Mutating an antibody Fv against KaiB

The target is the bacterial circadian clock protein KaiB: MQSQEKFRLKLYVTDHTLRSRQALVQLQRLCEEQFPNLYELEVVDVLEHPAEARAQRILATPTVVRELPHPIRRIIGDLADVDKVLAGLALHPETKDRGK

The starting Fv, numbered sequentially along each chain: VH: QVKLVESGGGVVQPGRSLRLSCEASGFREFYYYIHWVRQAPGKGLEWVAVIQNVLGLKYYADSVKGRFTISRDNSKNTVFMQMDSLRAEDTAVYYCHRTRNPNSPEGEYWGQGTLVTVSS VL: DIQMTQSPSTLSASVGDRVTITCRASQSIDNSLAWYQQKAGKAPKLLIYKASSLASGVPSRFSGSGSETDFTLTISSLQPDDVATYYCQQTDRPPHTFGQGTKVEIK

Computed backbone of the complex, before any changes:
Amino acid sequence: MQSQEKFRLKLYVTDHTLRSRQALVQLQRLCEEQFPNLYELEVVDVLEHPAEARAQRILATPTVVRELPHPIRRIIGDLADVDKVLAGLALHPETKDRGK
Amino acid sequence: QVKLVESGGGVVQPGRSLRLSCEASGFREFYYYIHWVRQAPGKGLEWVAVIQNVLGLKYYADSVKGRFTISRDNSKNTVFMQMDSLRAEDTAVYYCHRTRNPNSPEGEYWGQGTLVTVSS
Amino acid sequence: DIQMTQSPSTLSASVGDRVTITCRASQSIDNSLAWYQQKAGKAPKLLIYKASSLASGVPSRFSGSGSETDFTLTISSLQPDDVATYYCQQTDRPPHTFGQGTKVEIK
Repeated sequence: MQSQEKFRLKLYVTDHTLRSRQALVQLQRLCEEQFPNLYELEVVDVLEHPAEARAQRILATPTVVRELPHPIRRIIGDLADVDKVLAGLALHPETKDRGK
Repeated sequence: QVKLVESGGGVVQPGRSLRLSCEASGFREFYYYIHWVRQAPGKGLEWVAVIQNVLGLKYYADSVKGRFTISRDNSKNTVFMQMDSLRAEDTAVYYCHRTRNPNSPEGEYWGQGTLVTVSS
Repeated sequence: DIQMTQSPSTLSASVGDRVTITCRASQSIDNSLAWYQQKAGKAPKLLIYKASSLASGVPSRFSGSGSETDFTLTISSLQPDDVATYYCQQTDRPPHTFGQGTKVEIK
């Protein structure tokens, strides 16, 4: 079996608040349910990395950025609506393994 | 200052149990993975198990599956590995290894290891 | 499981020599390959991640290359401080298997 290219995602948050943890749980659960082993996720605290947040034009948190594949996609705010997140980040479940 | 400290190693007879602990301090991240990696005396590194701190996802090497259980406490400062039905081939130094991303171990930290000896 | 095979098992070279260690995966792992250095009695230390990215604080004489199944760690000019055992690890999917190691010695 050949390794597949992985989505590369960054979740931008402000500090380690309950809102930040909820966003992470929502995003991680979506990724594990839809794309097990097919994603990389990094969490960026904008207070610890302000230069990166400015360079990526992060205007609000939480913000999810899909860095790979190109082009870059992003979605701001509530991550609870799975279909909205999938559409906004152009993430598609793997279809070639649907029947096994 | 960040630190990982393993404990709970010791000498036990085959068939017995031990519980290892990996205590973390000084870390700021709330998204991370804790791996157990072992090294038998004079041998290479062997990946054993991992737990993800958010969803509690767990994976095990086939050599320990069904005998070892990885878990964490409610404080999320400590990860445990319960090792049941120990065998001579489980003799090793057990390292705790923290990563922020399973696919890219950048920003990793290692403990200094705890020795488990299984002998009659 | 993905098997990782390193070559050579032991390597002796002189200070200043170019040293090359190879690692082969039994299945494609894209670029999800890490290299570690381990000195006697110490925990391993990350050198390279994602096949070619140098970890923080690692001297630039270390480099990594390769993709899919064939990977190489290169030390451009071997130093006495580089005496150690080197391991590759696939990080694509669990179990995150290691290669068997390459012991590097100075002649």

Every structure and binding effect here is computed rather than measured, so read each as a prediction.

1. Problem: How would you summarise the effect of heavy Leu55→Met on binding? Solution: Greatly reduced predicted binding. In CDR-H2, heavy Leu55 rests against Gln28, Arg29 and Glu32 of a target helix. Methionine leaves no reliably modelled complex, perhaps because a longer, more flexible side chain fits that surface less well. The starting design remains the running best.

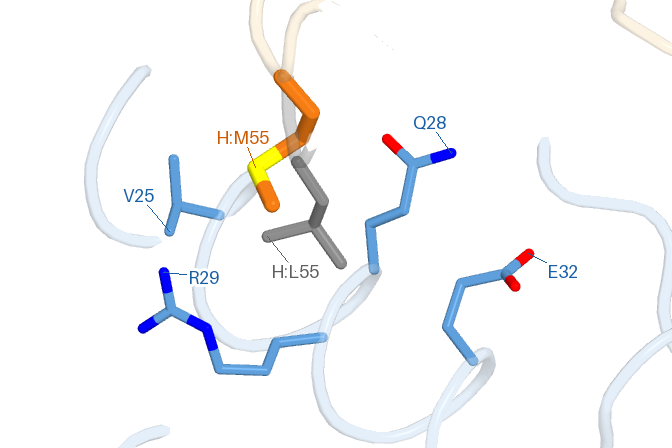
Heavy Leu55→Met, with the old side chain gray, the new one orange, and target Val25, Gln28, Arg29 and Glu32 blue. In every panel, a dashed line is a polar contact in that particular model; only those that persist from model to model count as bonds in the text.

2. Problem: Does pairing heavy Glu29→Asp with heavy Gly56→Asp gain or lose affinity? Solution: It gains predicted affinity. Heavy residue 29, in CDR-H1, only grazes target His16 before and after, and heavy residue 56, in CDR-H2, makes no lasting target contact in either form. The contacts do not explain the gain, and neither mutation can be credited alone. Both enter the running best.

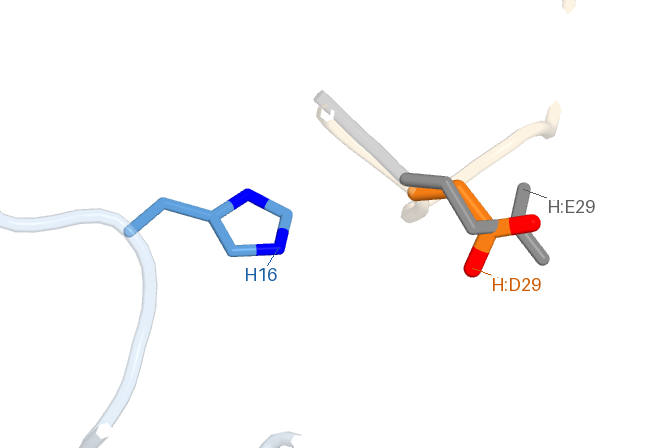
Heavy Glu29→Asp beside target His16.

3. Problem: Does heavy Leu57→Phe compromise binding? Solution: Yes, predicted binding is severely compromised. Heavy Leu57, in CDR-H2, leans on target Glu32, and the variant cannot be placed with confidence. A rigid aromatic ring may be too bulky there. Leucine stays.

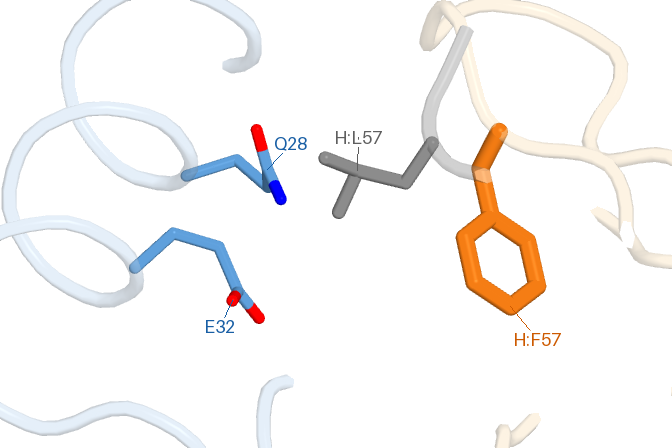
Heavy Leu57→Phe with target Gln28 and Glu32.

4. Problem: What would you expect from heavy Leu55→Met on the present running best? Solution: Expect weaker binding. This time a pose can be read: methionine keeps leucine's contact with target Gln28 but loses target Arg29, and neighbouring heavy Val54 lets go of target Val25. As in step 1, the branched leucine seems to suit the helix better, and it is kept.

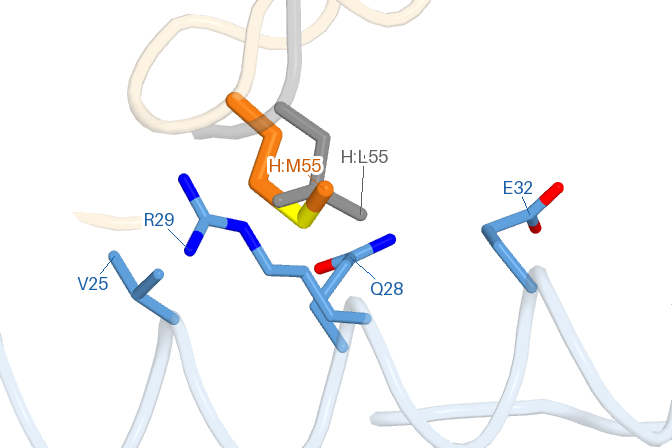
Heavy Leu55→Met near target Val25, Gln28, Arg29 and Glu32.

5. Problem: Before heavy Tyr31→Pro goes on an order sheet, does it hurt binding? Solution: Yes, predicted binding suffers badly. Heavy Tyr31, in CDR-H1, covers a hydrophobic patch of target Leu24, Leu41 and Val43. Proline lacks the aromatic surface and constrains the backbone, either of which could explain why no dependable pose emerges. Tyrosine stays.

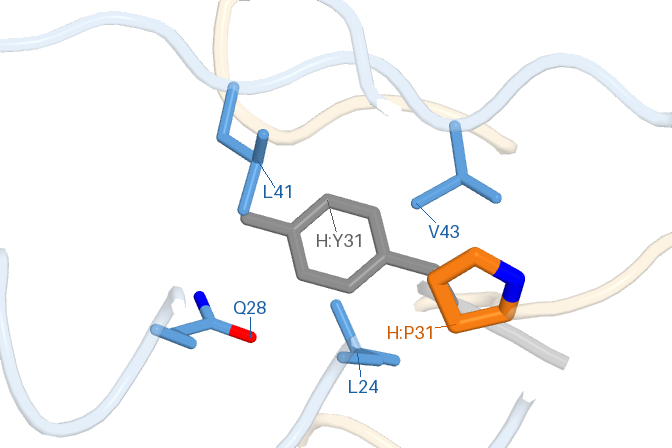
Heavy Tyr31→Pro with target Leu24, Gln28, Leu41 and Val43.

6. Problem: Any binding penalty from heavy Leu57→Phe together with light Pro94→Arg? Solution: Yes, a large predicted penalty. Beforehand, heavy Leu57 meets target Glu32, while light Pro94, in CDR-L3, just brushes target Asn37. Afterwards the binding mode is uncertain. The phenylalanine does similar damage alone in step 3, so we learn only that the arginine does not rescue it. Neither is kept.

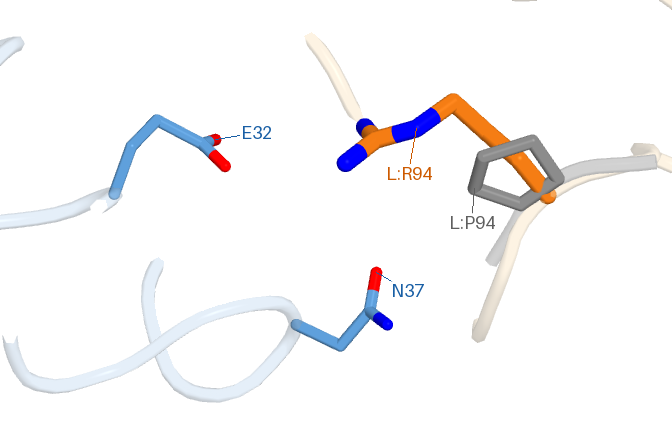
Light Pro94→Arg with target Glu32 and Asn37.

7. Problem: What, in brief, does heavy Phe30→Ser do to binding? Solution: It sharply reduces predicted binding. The ring of heavy Phe30, in CDR-H1, nestles among target Val13, His16 and Leu24. Small, polar serine presumably cannot replace that nonpolar packing, and the variant has no trustworthy pose. The running best is unchanged.

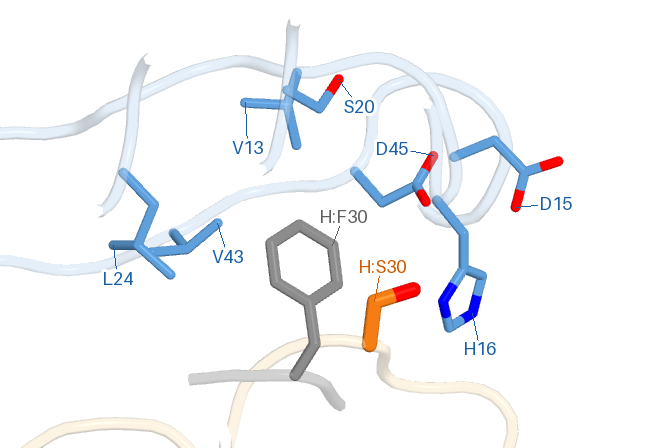
Heavy Phe30→Ser amid target residues including Val13, His16, Leu24 and Val43.

8. Problem: Does heavy Val54→Met gain or lose affinity against the running best? Solution: It loses a great deal of predicted affinity. Heavy Val54, in CDR-H2, sits on target Leu24 and Val25. Methionine is also hydrophobic, yet it gives no convincing complex, which suggests that size and shape matter here too. Valine is retained.

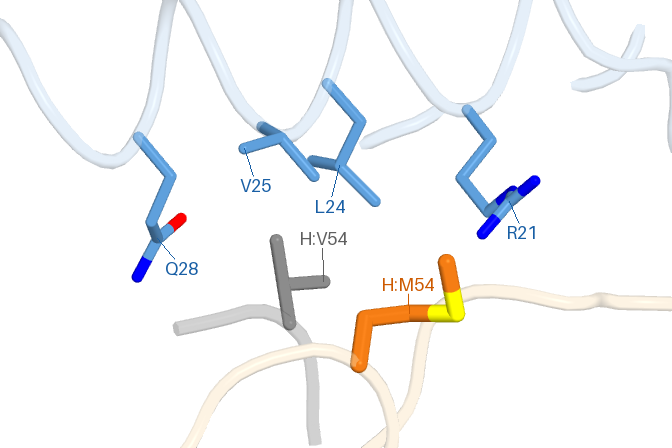
Heavy Val54→Met beside target Arg21, Leu24, Val25 and Gln28.

9. Problem: Is binding compromised by heavy Arg28→Lys? Solution: Yes, predicted binding is compromised. Heavy Arg28, in CDR-H1, forms salt bridges with target Asp15 and Glu48 and a backbone hydrogen bond to target His16, whereas lysine merely lies against Glu48. The pose shifts: heavy Asp29 and Tyr59 gain hydrogen bonds to target His49 and Glu32 respectively, but heavy Phe30 leaves target Val13 and Leu24, and heavy Tyr31 leaves target Leu41. Positive charge alone apparently cannot replace the broad guanidinium group, so arginine stays.

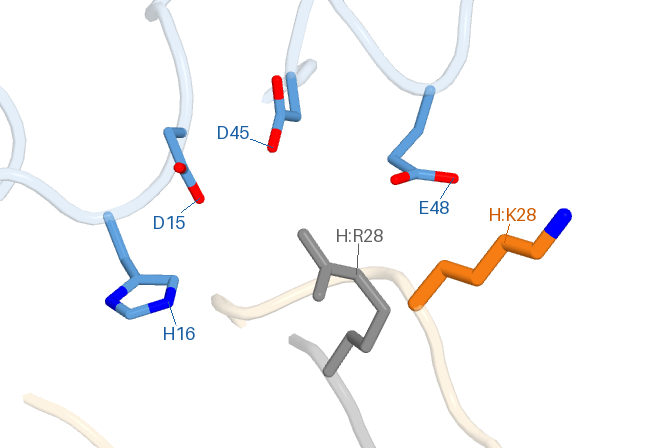
Heavy Arg28→Lys with target Asp15, His16, Asp45 and Glu48.

10. Problem: What would you expect if heavy Val54→Ile were applied? Solution: Expect weaker binding. Isoleucine holds on to target Leu24 but gives up Val25. Contacts also lapse between heavy Phe30 and target Leu24, heavy Tyr31 and target Leu41, and heavy Leu55 and target Arg29. Together with step 8, this suggests that even one extra carbon disturbs the surrounding fit. The mutation is dropped.

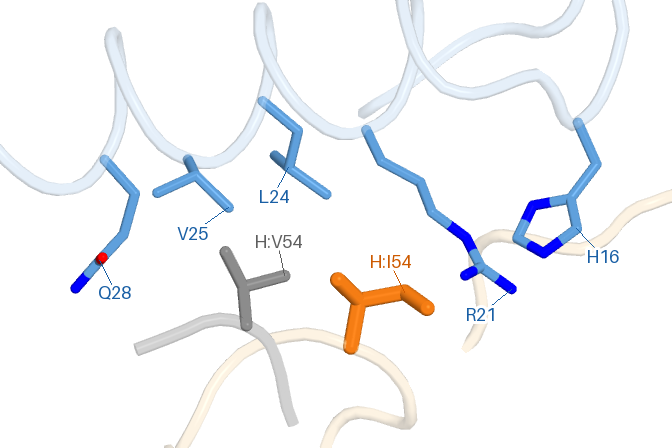
Heavy Val54→Ile near target His16, Arg21, Leu24, Val25 and Gln28.

11. Problem: Before anyone orders light Asp92→Trp, does it hurt binding? Solution: Yes, predicted binding suffers. This CDR-L3 position keeps its backbone hydrogen bond to target Lys6, but trades a salt bridge with that lysine for packing against it and target Leu68. The binder moves, bringing heavy Leu55 onto target Leu24, heavy Asn101 onto target Glu42, and light Lys50 near the similarly charged target Lys10. Heavy Phe30 and Tyr31 lose the same contacts as in step 9. The new packing apparently does not repay these costs, and aspartate stays.

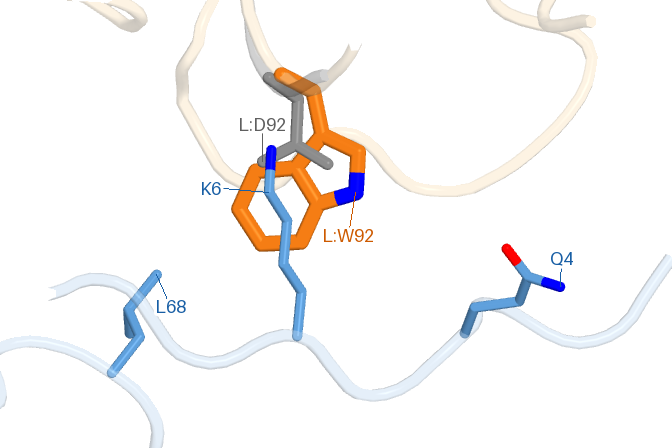
Light Asp92→Trp with target Gln4, Lys6 and Leu68, the old binder superimposed on the new pose.

12. Problem: Any binding penalty from heavy Asn103→Ser? Solution: None; the prediction is a bonus. In CDR-H3, heavy Asn103 rests on Glu40 of a target strand, while serine hydrogen-bonds to that glutamate and contacts target Lys6. Heavy Asn101 also gains a hydrogen bond to the backbone of target Leu41. The smaller side chain may let the loop settle against the strand, outweighing the loss of heavy Phe30's contact with target Leu24 and the approach of light Arg93 to the likewise positive target Arg98. Serine joins the running best.

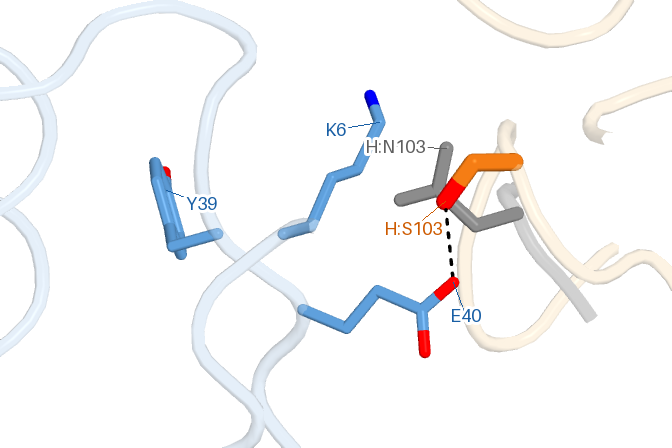
Heavy Asn103→Ser with target Lys6, Tyr39 and Glu40.

13. Problem: How would you sum up heavy Leu55→Tyr combined with heavy Tyr59→Pro? Solution: Reduced predicted binding. Heavy Tyr55 touches target Gln28, Arg29 and Glu32 as leucine does, while proline, also in CDR-H2, loses heavy Tyr59's faint contact with target Glu32. Heavy Phe30 regains target Leu24 and light Arg93 parts from target Arg98, but heavy Gln52 loses its hydrogen bond to target Gln28. That loss or backbone strain could be responsible, though the two mutations cannot be separated. Both are dropped.

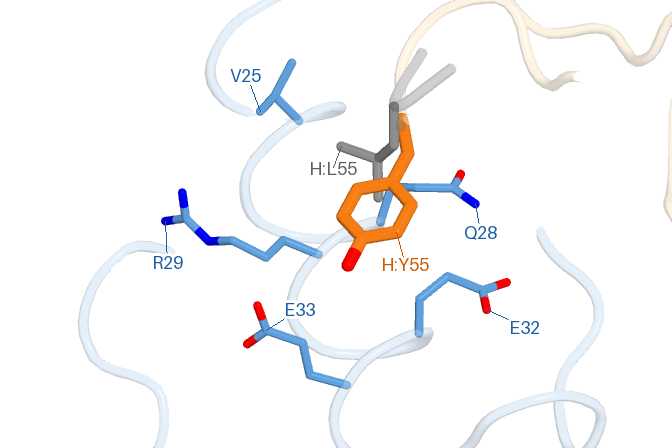
Heavy Leu55→Tyr beside target Val25, Gln28, Arg29, Glu32 and Glu33.

14. Problem: Is affinity gained or lost with heavy Phe30→Ser plus light Arg93→Tyr? Solution: Much predicted affinity is lost. In the running best, heavy Phe30 contacts target Val13, Asp15, His16 and Val43, and light Arg93, in CDR-L3, lies on target Asn37 near target Arg98. The variant finds no reliable pose. Step 7 makes the serine the likelier cause, and any relief of charge repulsion by the tyrosine does not compensate. Neither carries forward.

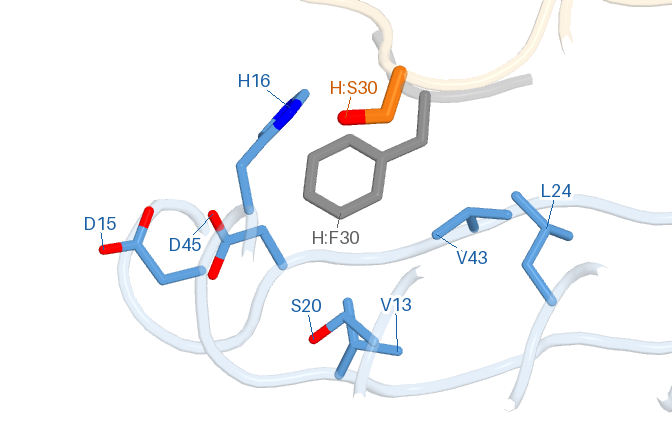
Heavy Phe30→Ser near target Val13, Asp15, His16 and Val43, the variant overlaid on the earlier design's pose.

15. Problem: Does heavy Phe30→His compromise binding? Solution: Yes, the predicted loss is severe. Histidine offers a ring for the site formed by target Val13, Asp15, His16 and Val43, but a smaller, more polar one, and the modelled complex becomes uncertain. Taken with serine, this suggests that the site needs hydrophobic bulk. Phenylalanine stays.

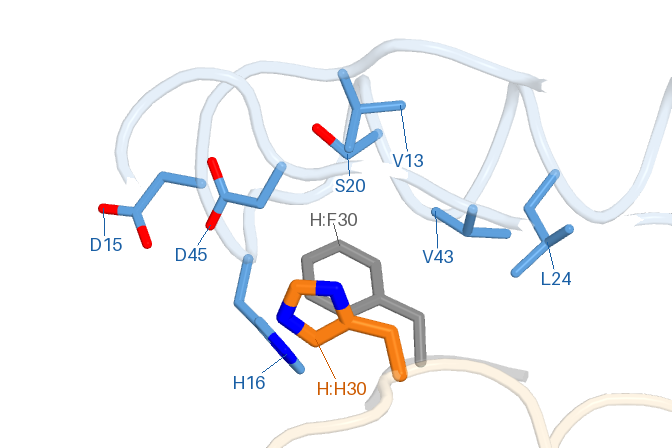
Heavy Phe30→His near target Val13, Asp15, His16 and Val43, the variant overlaid on the earlier design's pose.

16. Problem: What would you expect from heavy Asn53→Gln? Solution: Expect much weaker binding. Heavy Asn53, in CDR-H2, hardly reaches target Arg21, yet glutamine leaves the binder without a clear placement. So slight a contact does not explain the result; asparagine may instead help shape the loop. The running best stands.

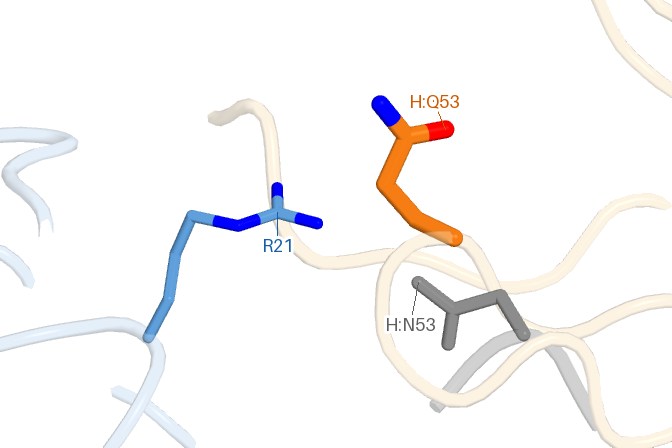
Heavy Asn53→Gln beside target Arg21.

17. Problem: Before light Ser32→Tyr goes on an order sheet, does it hurt binding? Solution: No, it is predicted to help. Light Ser32, in CDR-L1, only skims target Lys6, whereas tyrosine lies against that residue and hydrogen-bonds to its backbone. The longer side chain plausibly spans a gap to this target loop, offering both a ring and a hydroxyl. It enters the running best.

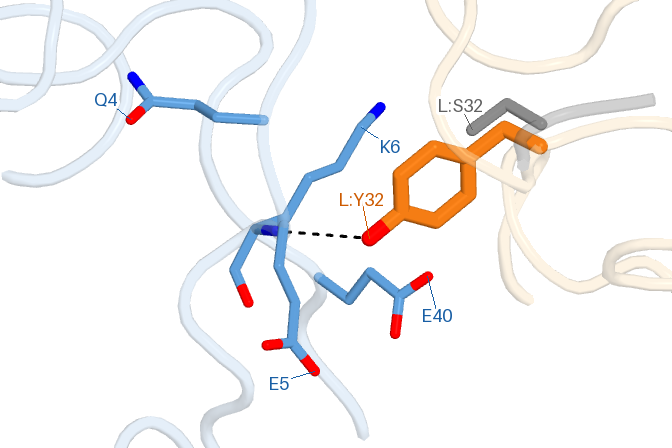
Light Ser32→Tyr with target Gln4, Glu5, Lys6 and Glu40.

The overall best design carries heavy Glu29→Asp, Gly56→Asp and Asn103→Ser with light Ser32→Tyr. It has a confidently modelled interface and is predicted to bind far better than the start.

Its sequence: VH: QVKLVESGGGVVQPGRSLRLSCEASGFRDFYYYIHWVRQAPGKGLEWVAVIQNVLDLKYYADSVKGRFTISRDNSKNTVFMQMDSLRAEDTAVYYCHRTRNPSSPEGEYWGQGTLVTVSS VL: DIQMTQSPSTLSASVGDRVTITCRASQSIDNYLAWYQQKAGKAPKLLIYKASSLASGVPSRFSGSGSETDFTLTISSLQPDDVATYYCQQTDRPPHTFGQGTKVEIK

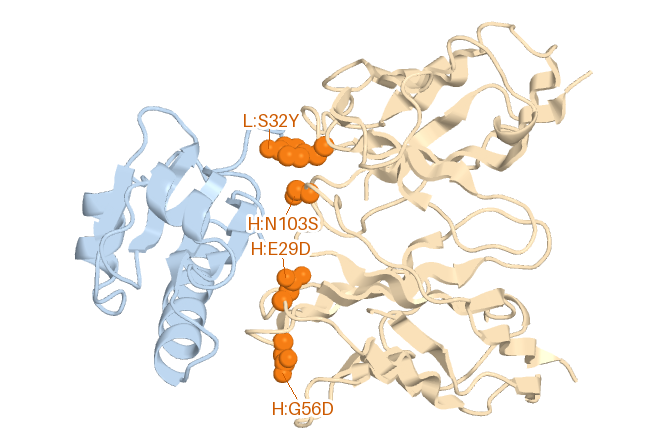
The whole final complex, with KaiB pale blue, the binder pale orange, and side chains that differ from the start as orange spheres.

What, then, does KaiB want from a binder? The predictions favor an aromatic core, heavy Phe30 and Tyr31, over target Val13, Leu24, Leu41 and Val43. Along the target helix from Leu24 to Glu32, they favor branched aliphatic side chains of just the right size, heavy Val54, Leu55 and Leu57, with heavy Gln52 hydrogen-bonding to target Gln28 and heavy Asn53 left in place.

Around that core, the favored design pairs opposite charges: heavy Arg28 with target Glu48, heavy Arg100 with target Glu42, light Lys50 with target Glu40, and light Asp92 with target Lys6 and Arg98. The predictions also favor a small polar residue at heavy 103, a tyrosine at light 32 reaching target Lys6 and, for unclear reasons, the aspartate pair at heavy 29 and 56. They disfavor small or polar replacements at heavy 30, proline at heavy 31, longer or bulkier side chains at heavy 53, 54, 55 and 57, and mutations that give up the salt bridges of heavy Arg28 or light Asp92.